User: The target is a CHASE3 domain-containing protein from Cytobacillus praedii, possibly just one domain of it, and the binder is a nanobody.

Target: MTGTPVCWTKMFKSFLSFKDFKEDLMIESDGIRGYLLSGDSIYLTDYDMARKRLHQRIEELMKTTVDNDAKQIVTELRNLHTNFEDISDSAIKFKITNNEAS

Starting nanobody: QVQLVESGGGLVRTGGSLRLSCAASGSSLSNYTVKWYRQAPGLQREWIATIWSERVIAYASSVEGRFTGSRENEETVYLYLNNLEPEDTAVYYCEVYDAKRKRSYWGQGTQVTVSS

Co-folded model of the target and the binder:
């Protein structure tokens, strides 16, 4: 998938507009937020399931994206998601510790 | 249903080390949060560690720095107990929590005794 700047923009928006990818992003962020607000582990289950599926979708994009500019954007997406996971892991640890210490 | 077995307890001297295991039979622990508790006779059960993932492990302040949790395979979770003191003497339990059903599954416990 290569092309002009307009074509590359449409390709990237098409990937991000896929219902499954967008749904996993929403489930992931809602899951971590719901867990941090409530302490209910069901939200953490939702977060982890969506996180794993999103890992798979990003890796599939890395493998199937041939355009260098598009691949750079997918690389940035992977880096942003990794950073989100690191922040989320830290927040989860603090929430667990505070709930259990009381 | 998940059946859990703790093992690895025993008698050690102060400053000694033990490795506790929490193993599931008939299912994987990879999708469950595993918690460790301990209970000395006549005392409340005390939370000591939660192993949510190989990267996210929380500890009670009483054991942090001395105890280390680990997920080494899909069926077994470990708790490494180092620099043990007599106050660590207790029955140690693992718990697996099923968040969808809001149900806990417990092992029968493994005794840790730390002598002076």
């Amino acid at each position: 998938m290569t092309g002009t700047p307009v074509c590359w923009t449409k390709m990237f928006k098409s990937f991000l507009s896929f219902k499954d990818f967008k749904e996993d992003l929403m489930i992931e962020s809602d899951g971590i937020r719901g867990y941090l607000l409530s302490g209910d582990s069901i939200y953490l289950t939702d977060y982890d399931m969506a996180r794993k599926r999103l890992h798979q979708r990003i890796e599939e994009l890395m493998k199937t994206t041939v355009d260098n500019d598009a691949k750079q954007i997918v690389t940035e997406l992977r880096n942003l998601h990794t950073n989100f996971e690191d922040i989320s892991d830290s927040a989860i640890k603090f929430k667990i510790t505070n709930n259990e210490a009381s | 249903q998940v059946q859990l077995v703790e093992s690895g307890g025993g008698l050690v001297r102060t400053g000694g080390s033990l490795r506790l295991s929490c193993a599931a039979s008939g299912s994987s622990l990879s999708n469950y949060t595993v918690k460790w508790y301990r209970q000395a006779p006549g005392l409340q059960r005390e939370w000591i560690a939660t192993i949510w993932s190989e990267r996210v492990i929380a500890y009670a302040s009483s054991v942090e720095g001395r105890f280390t949790g680990s997920r080494e395979n899909e069926e077994t979770v470990y708790l490494y107990l180092n620099n043990l003191e007599p106050e660590d003497t207790a029955v140690y339990y693992c718990e697996v929590y099923d968040a969808k059903r809001k149900r806990s599954y417990w092992g029968q416990g493994t005794q840790v005794t730390v002598s002076s």

Where is the site?

Reply: It is mostly helical, spanning target Asp40 to Arg51 and Glu85 to Glu100, and mixes acidic with hydrophobic side chains. Numbering runs sequentially along each chain, without an antibody scheme. All structures and outcomes here are computed, and none has been checked by experiment.

User: What happens with Arg55 to Tyr and Val56 to Gln in the nanobody's CDR2?

Reply: The mutant scores far below the start and has no reliable pose. Arg55 originally forms salt bridges with target Asp86 and Asp89, while Val56 rests against target Asp89, Ile92 and Lys93. Losing either the charge or the hydrophobic packing could be responsible.

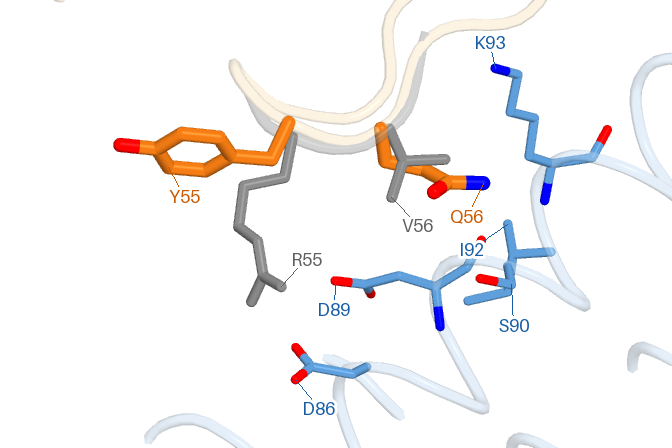
Arg55 to Tyr and Val56 to Gln overlaid on the earlier pose (old side chains gray, new orange), with target Asp86, Asp89 and Ile92 in blue. The close-ups each come from a single predicted structure, whose polar contacts are dashed; the discussion ignores those that don't recur across predictions.

User: And Ala58 to Glu with Tyr97 to Trp?

Reply: The modelled interaction gets much weaker, leaving no dependable placement. CDR2's Ala58 lies against target Ile96, and CDR3's Tyr97 against target Ser41. A carboxylate may suit that isoleucine poorly, though tryptophan's bulk could also matter.

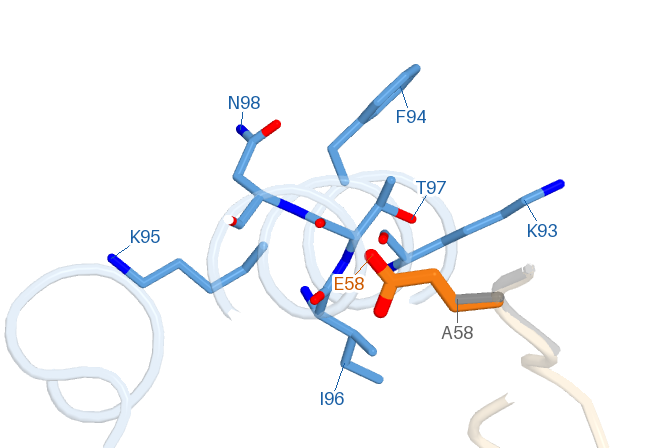
Ala58 to Glu overlaid on the earlier pose, near target Ile96 and Thr97.

User: Thr50 to Ala and Arg55 to Ala?

Reply: This pair scores far below the start, and its pose is uncertain. Trimming these CDR2 side chains probably sacrifices Thr50's contact with target Ile96 along with Arg55's salt bridges.

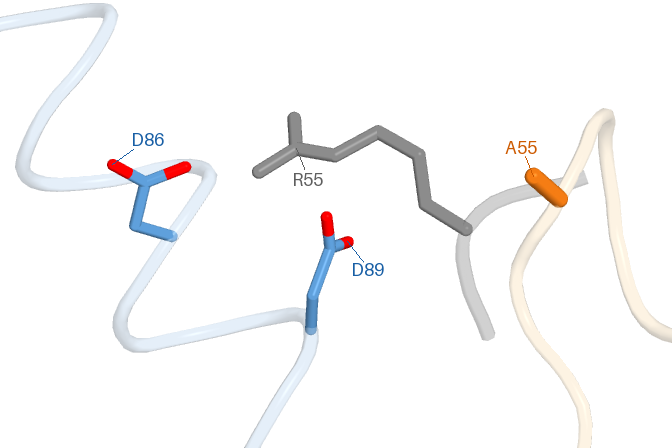
Arg55 to Ala overlaid on the earlier pose, near target Asp86 and Asp89.

User: What about Ile57 to Val with Tyr97 to Lys?

Reply: It scores about level, so the start remains the working design. Either residue at 57 only grazes target Lys93. Lys97 gives up tyrosine's contact with target Ser41, suggesting that contact is dispensable.

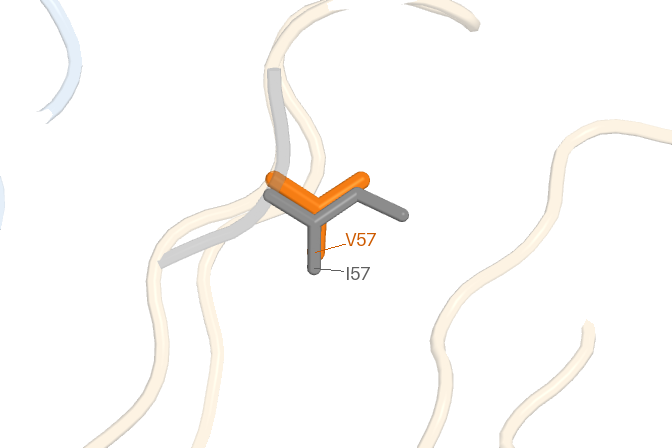
Ile57 to Val, with no target residue near enough to draw.

User: Ala58 to Leu and Tyr59 to Phe?

Reply: The predicted interaction weakens sharply, with no trustworthy pose. Tyr59 only brushes target Thr97, so crowding where Ala58 meets target Ile96 seems the likelier cause, although neither substitution is tested alone.

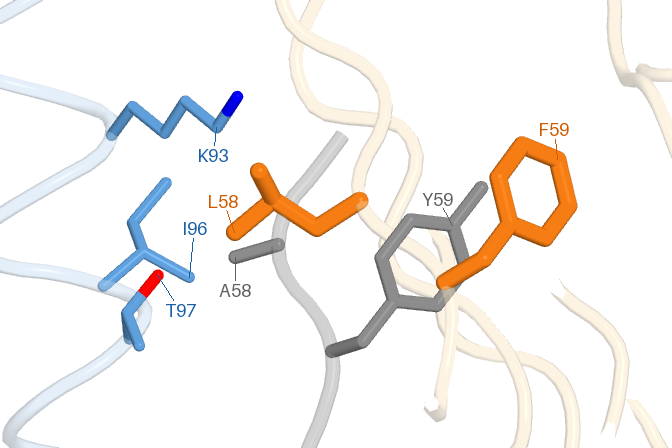
Ala58 to Leu and Tyr59 to Phe beside target Lys93, Ile96 and Thr97.

User: Val56 to Phe with Lys100 to Thr?

Reply: This mutant falls far below the start and cannot be placed reliably. A ring may not fit Val56's space by target Ile92, and threonine may lose the contact that CDR3's long Lys100 makes with target Ile42.

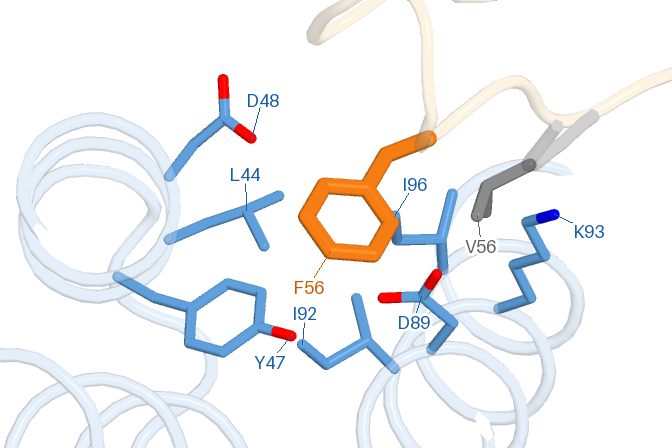
Val56 to Phe among target Tyr47, Asp89, Ile92 and Lys93.

User: How about Ala99 to Pro and Lys100 to Arg?

Reply: The modelled interaction gets stronger, and both substitutions enter the working design. Ala99 meets target Ser41 and Ile42; Pro99 keeps Ile42 here, while Arg100 only skims it. The contacts don't explain the gain, though proline might stiffen CDR3.

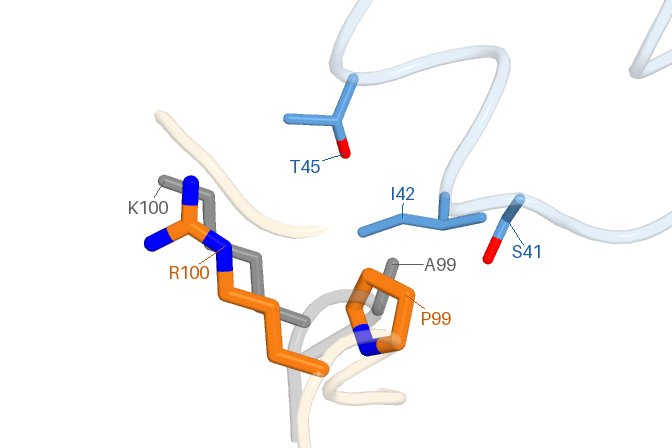
Ala99 to Pro and Lys100 to Arg beside target Ser41, Ile42 and Thr45.

User: Trp52 to Phe and Val56 to Ile?

Reply: This scores above the working design and replaces it. The smaller ring keeps target Leu44 and Asp48 but trades Tyr47 and Ile92 for Thr45. Ile56 covers target Tyr47, Asp89 and Ile92, perhaps filling space that tryptophan vacates. Binder Glu54 also gains a salt bridge to target Arg51, while binder Trp47 and Arg55 settle against target Thr97 and Asp89, respectively.

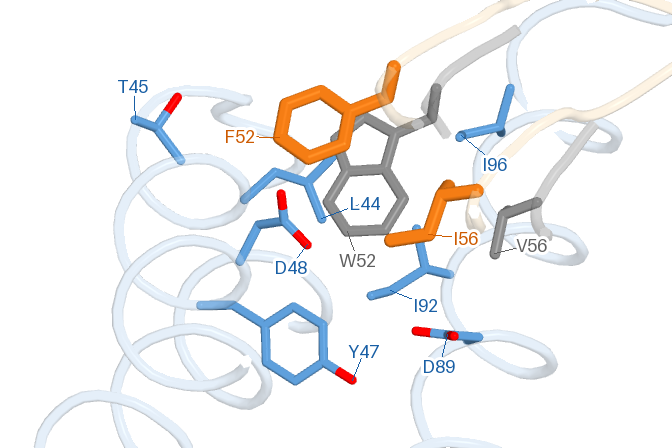
Trp52 to Phe and Val56 to Ile among target Leu44, Thr45, Tyr47 and Ile92.

User: Glu54 to Ala with Pro99 to Tyr?

Reply: The predicted interaction becomes much weaker. Ala54 loses glutamate's salt bridges to target Arg51 and Lys52. Tyr99 adds a hydrogen bond to target Thr45, but binder Phe52, Ile56 and Lys102 let go of target Thr45, Asp89 and Asp40, respectively. These losses apparently outweigh the new bond.

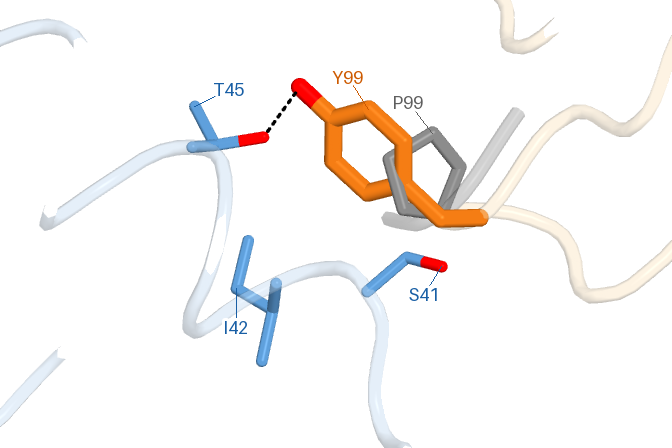
Pro99 to Tyr beside target Ser41, Ile42 and Thr45.

User: And Glu54 to Tyr with Ile56 to Thr?

Reply: It scores below the working design. Tyr54 leans on target Arg51 and hydrogen-bonds to target Asp89 instead of forming salt bridges, while the smaller, polar Thr56 makes no lasting contact. The pose shifts, adding CDR1 hydrogen bonds to target Asp48 and Lys52 but breaking binder Arg55's bridge to target Asp86.

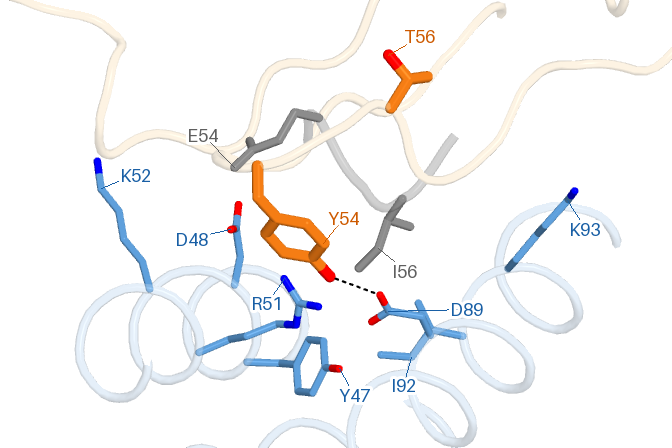
Glu54 to Tyr and Ile56 to Thr near target Arg51, Asp89 and Ile92.

User: Thr50 to Lys and Phe52 to Gln?

Reply: Together they score far below the working design. Lys50 still touches target Ile96, but Gln52 keeps only target Leu44, losing Thr45 and Asp48, which suggests the ring's broad face matters. Binder Trp47 also loses target Thr97, although binder Lys35 gains packing against target Glu100.

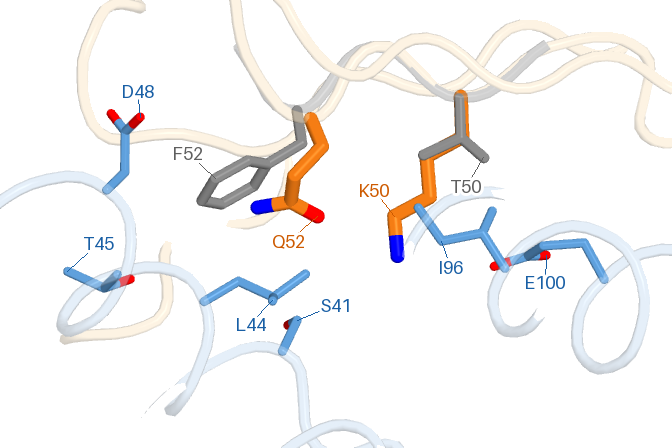
Thr50 to Lys and Phe52 to Gln near target Leu44, Asp48 and Ile96.

User: Arg55 to His with Tyr59 to Asn?

Reply: The modelled interaction gets weaker. Histidine, shorter and mostly neutral, stays against target Arg51 but bridges to neither Asp86 nor Asp89, a plausible cause. Asn59 loses a faint touch on target Thr97, and binder Glu54 and Ile56 part from target Arg51 and Asp89, respectively.

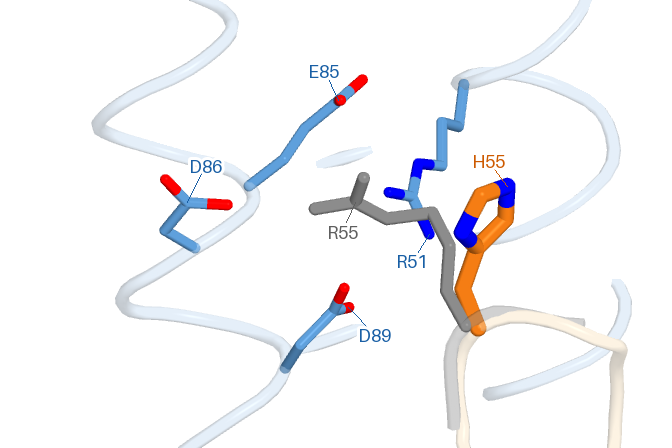
Arg55 to His near target Arg51, Asp86 and Asp89.

User: What about Ser53 to Ile and Pro99 to Thr?

Reply: This lands far below the working design, without a credible pose. Ser53 sits at the edge of target Asp48, where a bulky hydrophobe may fit badly. Threonine might also loosen CDR3 beside target Ser41 and Ile42.

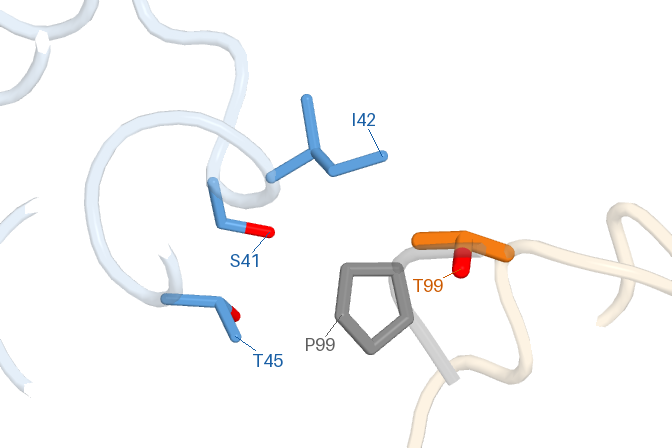
Pro99 to Thr overlaid on the earlier pose, near target Ser41 and Ile42.

User: Ala58 to His and Pro99 to Leu?

Reply: The computed interaction is much weaker, and the placement is unresolved. Both substitutions enlarge compact residues, Ala58 against target Ile96 and Pro99 against target Ser41 and Ile42, so either could cause crowding.

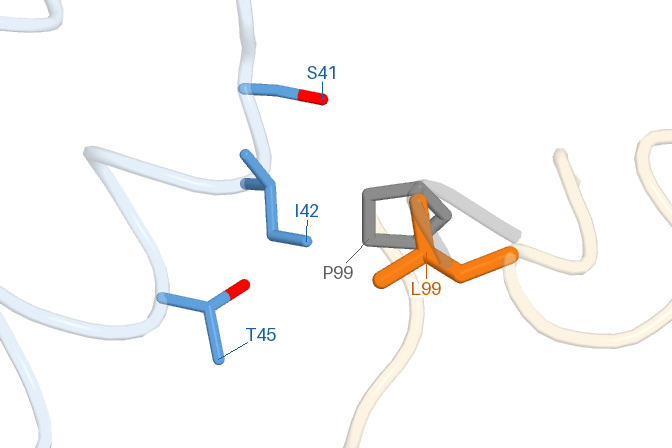
Pro99 to Leu overlaid on the earlier pose, near target Ser41 and Ile42.

User: Phe52 to Thr with Arg55 to Leu?

Reply: The mutant scores far below the working design, and no convincing pose emerges. Threonine probably cannot cover target Leu44, Thr45 and Asp48 as the ring does, and leucine offers no charge to target Asp86 and Asp89.

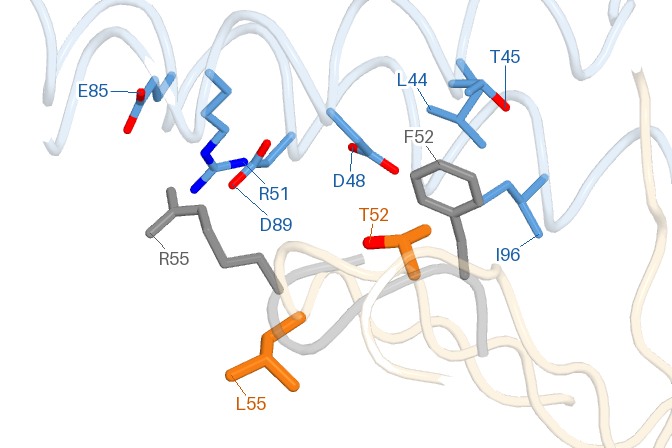
Phe52 to Thr and Arg55 to Leu overlaid on the earlier pose, near target Leu44, Asp48 and Asp89.

User: Ile57 to Val and Lys102 to Arg?

Reply: The predicted interaction is essentially unchanged, and neither is kept. Val57 still grazes target Lys93, and Arg102 preserves CDR3's salt bridge to target Asp40, so either positive side chain seems to serve.

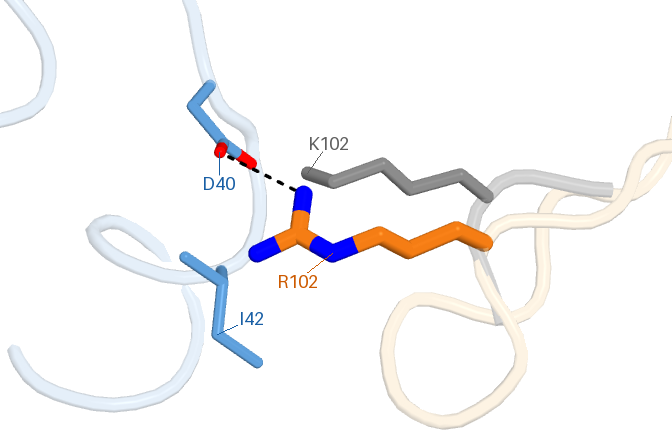
Lys102 to Arg beside target Asp40 and Ile42.

User: Thr33 to Ile with Arg101 to Thr?

Reply: This scores above the working design, and both are carried forward. In CDR1, Ile33 lightly touches target Ser41, whereas Thr33 has no stable contact. Neither residue at CDR3 position 101 holds a target contact, so the gain is largely unexplained.

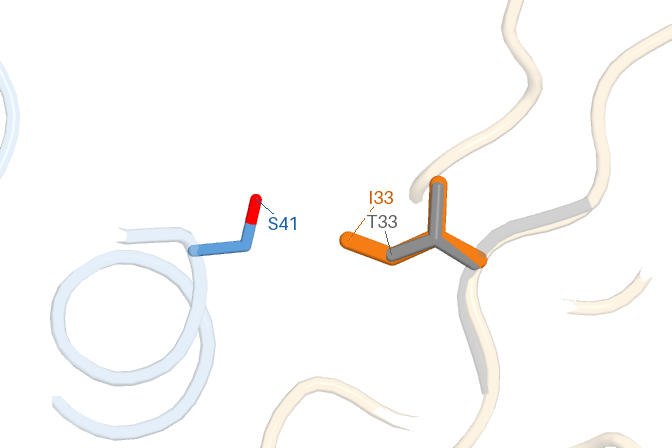
Thr33 to Ile beside target Ser41.

User: Which design comes out best overall?

Reply: The one combining Thr33 to Ile, Trp52 to Phe, Val56 to Ile, Ala99 to Pro, Lys100 to Arg and Arg101 to Thr. It scores far above the start, with a confidently predicted interface.

Final nanobody: QVQLVESGGGLVRTGGSLRLSCAASGSSLSNYIVKWYRQAPGLQREWIATIFSERIIAYASSVEGRFTGSRENEETVYLYLNNLEPEDTAVYYCEVYDPRTKRSYWGQGTQVTVSS

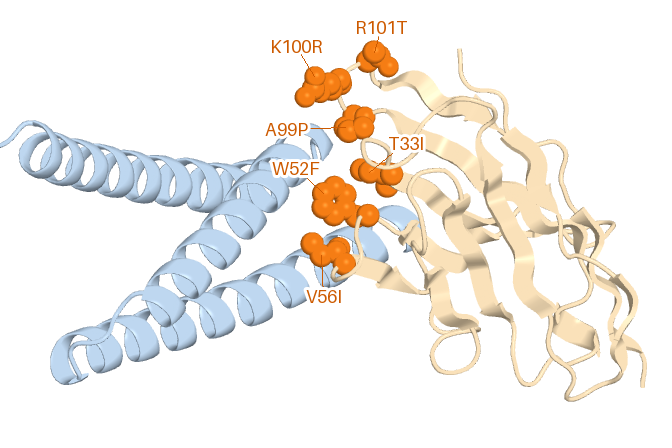
The final complex, with the target pale blue, the binder pale orange and substituted side chains as orange spheres.

User: What does this target want from a binder?

Reply: The predictions favor a hydrophobic CDR2 patch bordered by complementary charges. Binder Phe52 covers target Leu44, Thr45 and Asp48, aliphatic Ile56 meets target Ile92, and small Thr50 and Ala58 sit against target Ile96. In CDR3, compact Pro99 and long Arg100 lie against target Ser41 and Ile42, while framework Trp47 covers target Thr97 and Glu100.

Positive side chains meet the acids: binder Arg55 pairs with target Asp86 and Asp89, Lys35 with target Glu100, and Lys or Arg at 102 with target Asp40.

Mutants score lower when they remove the binder's charge at 54 or 55, lose the ring at 52, put polar or aromatic residues at 56, enlarge 58 or replace Pro99. Because every substitution comes paired with another, these preferences remain inferences.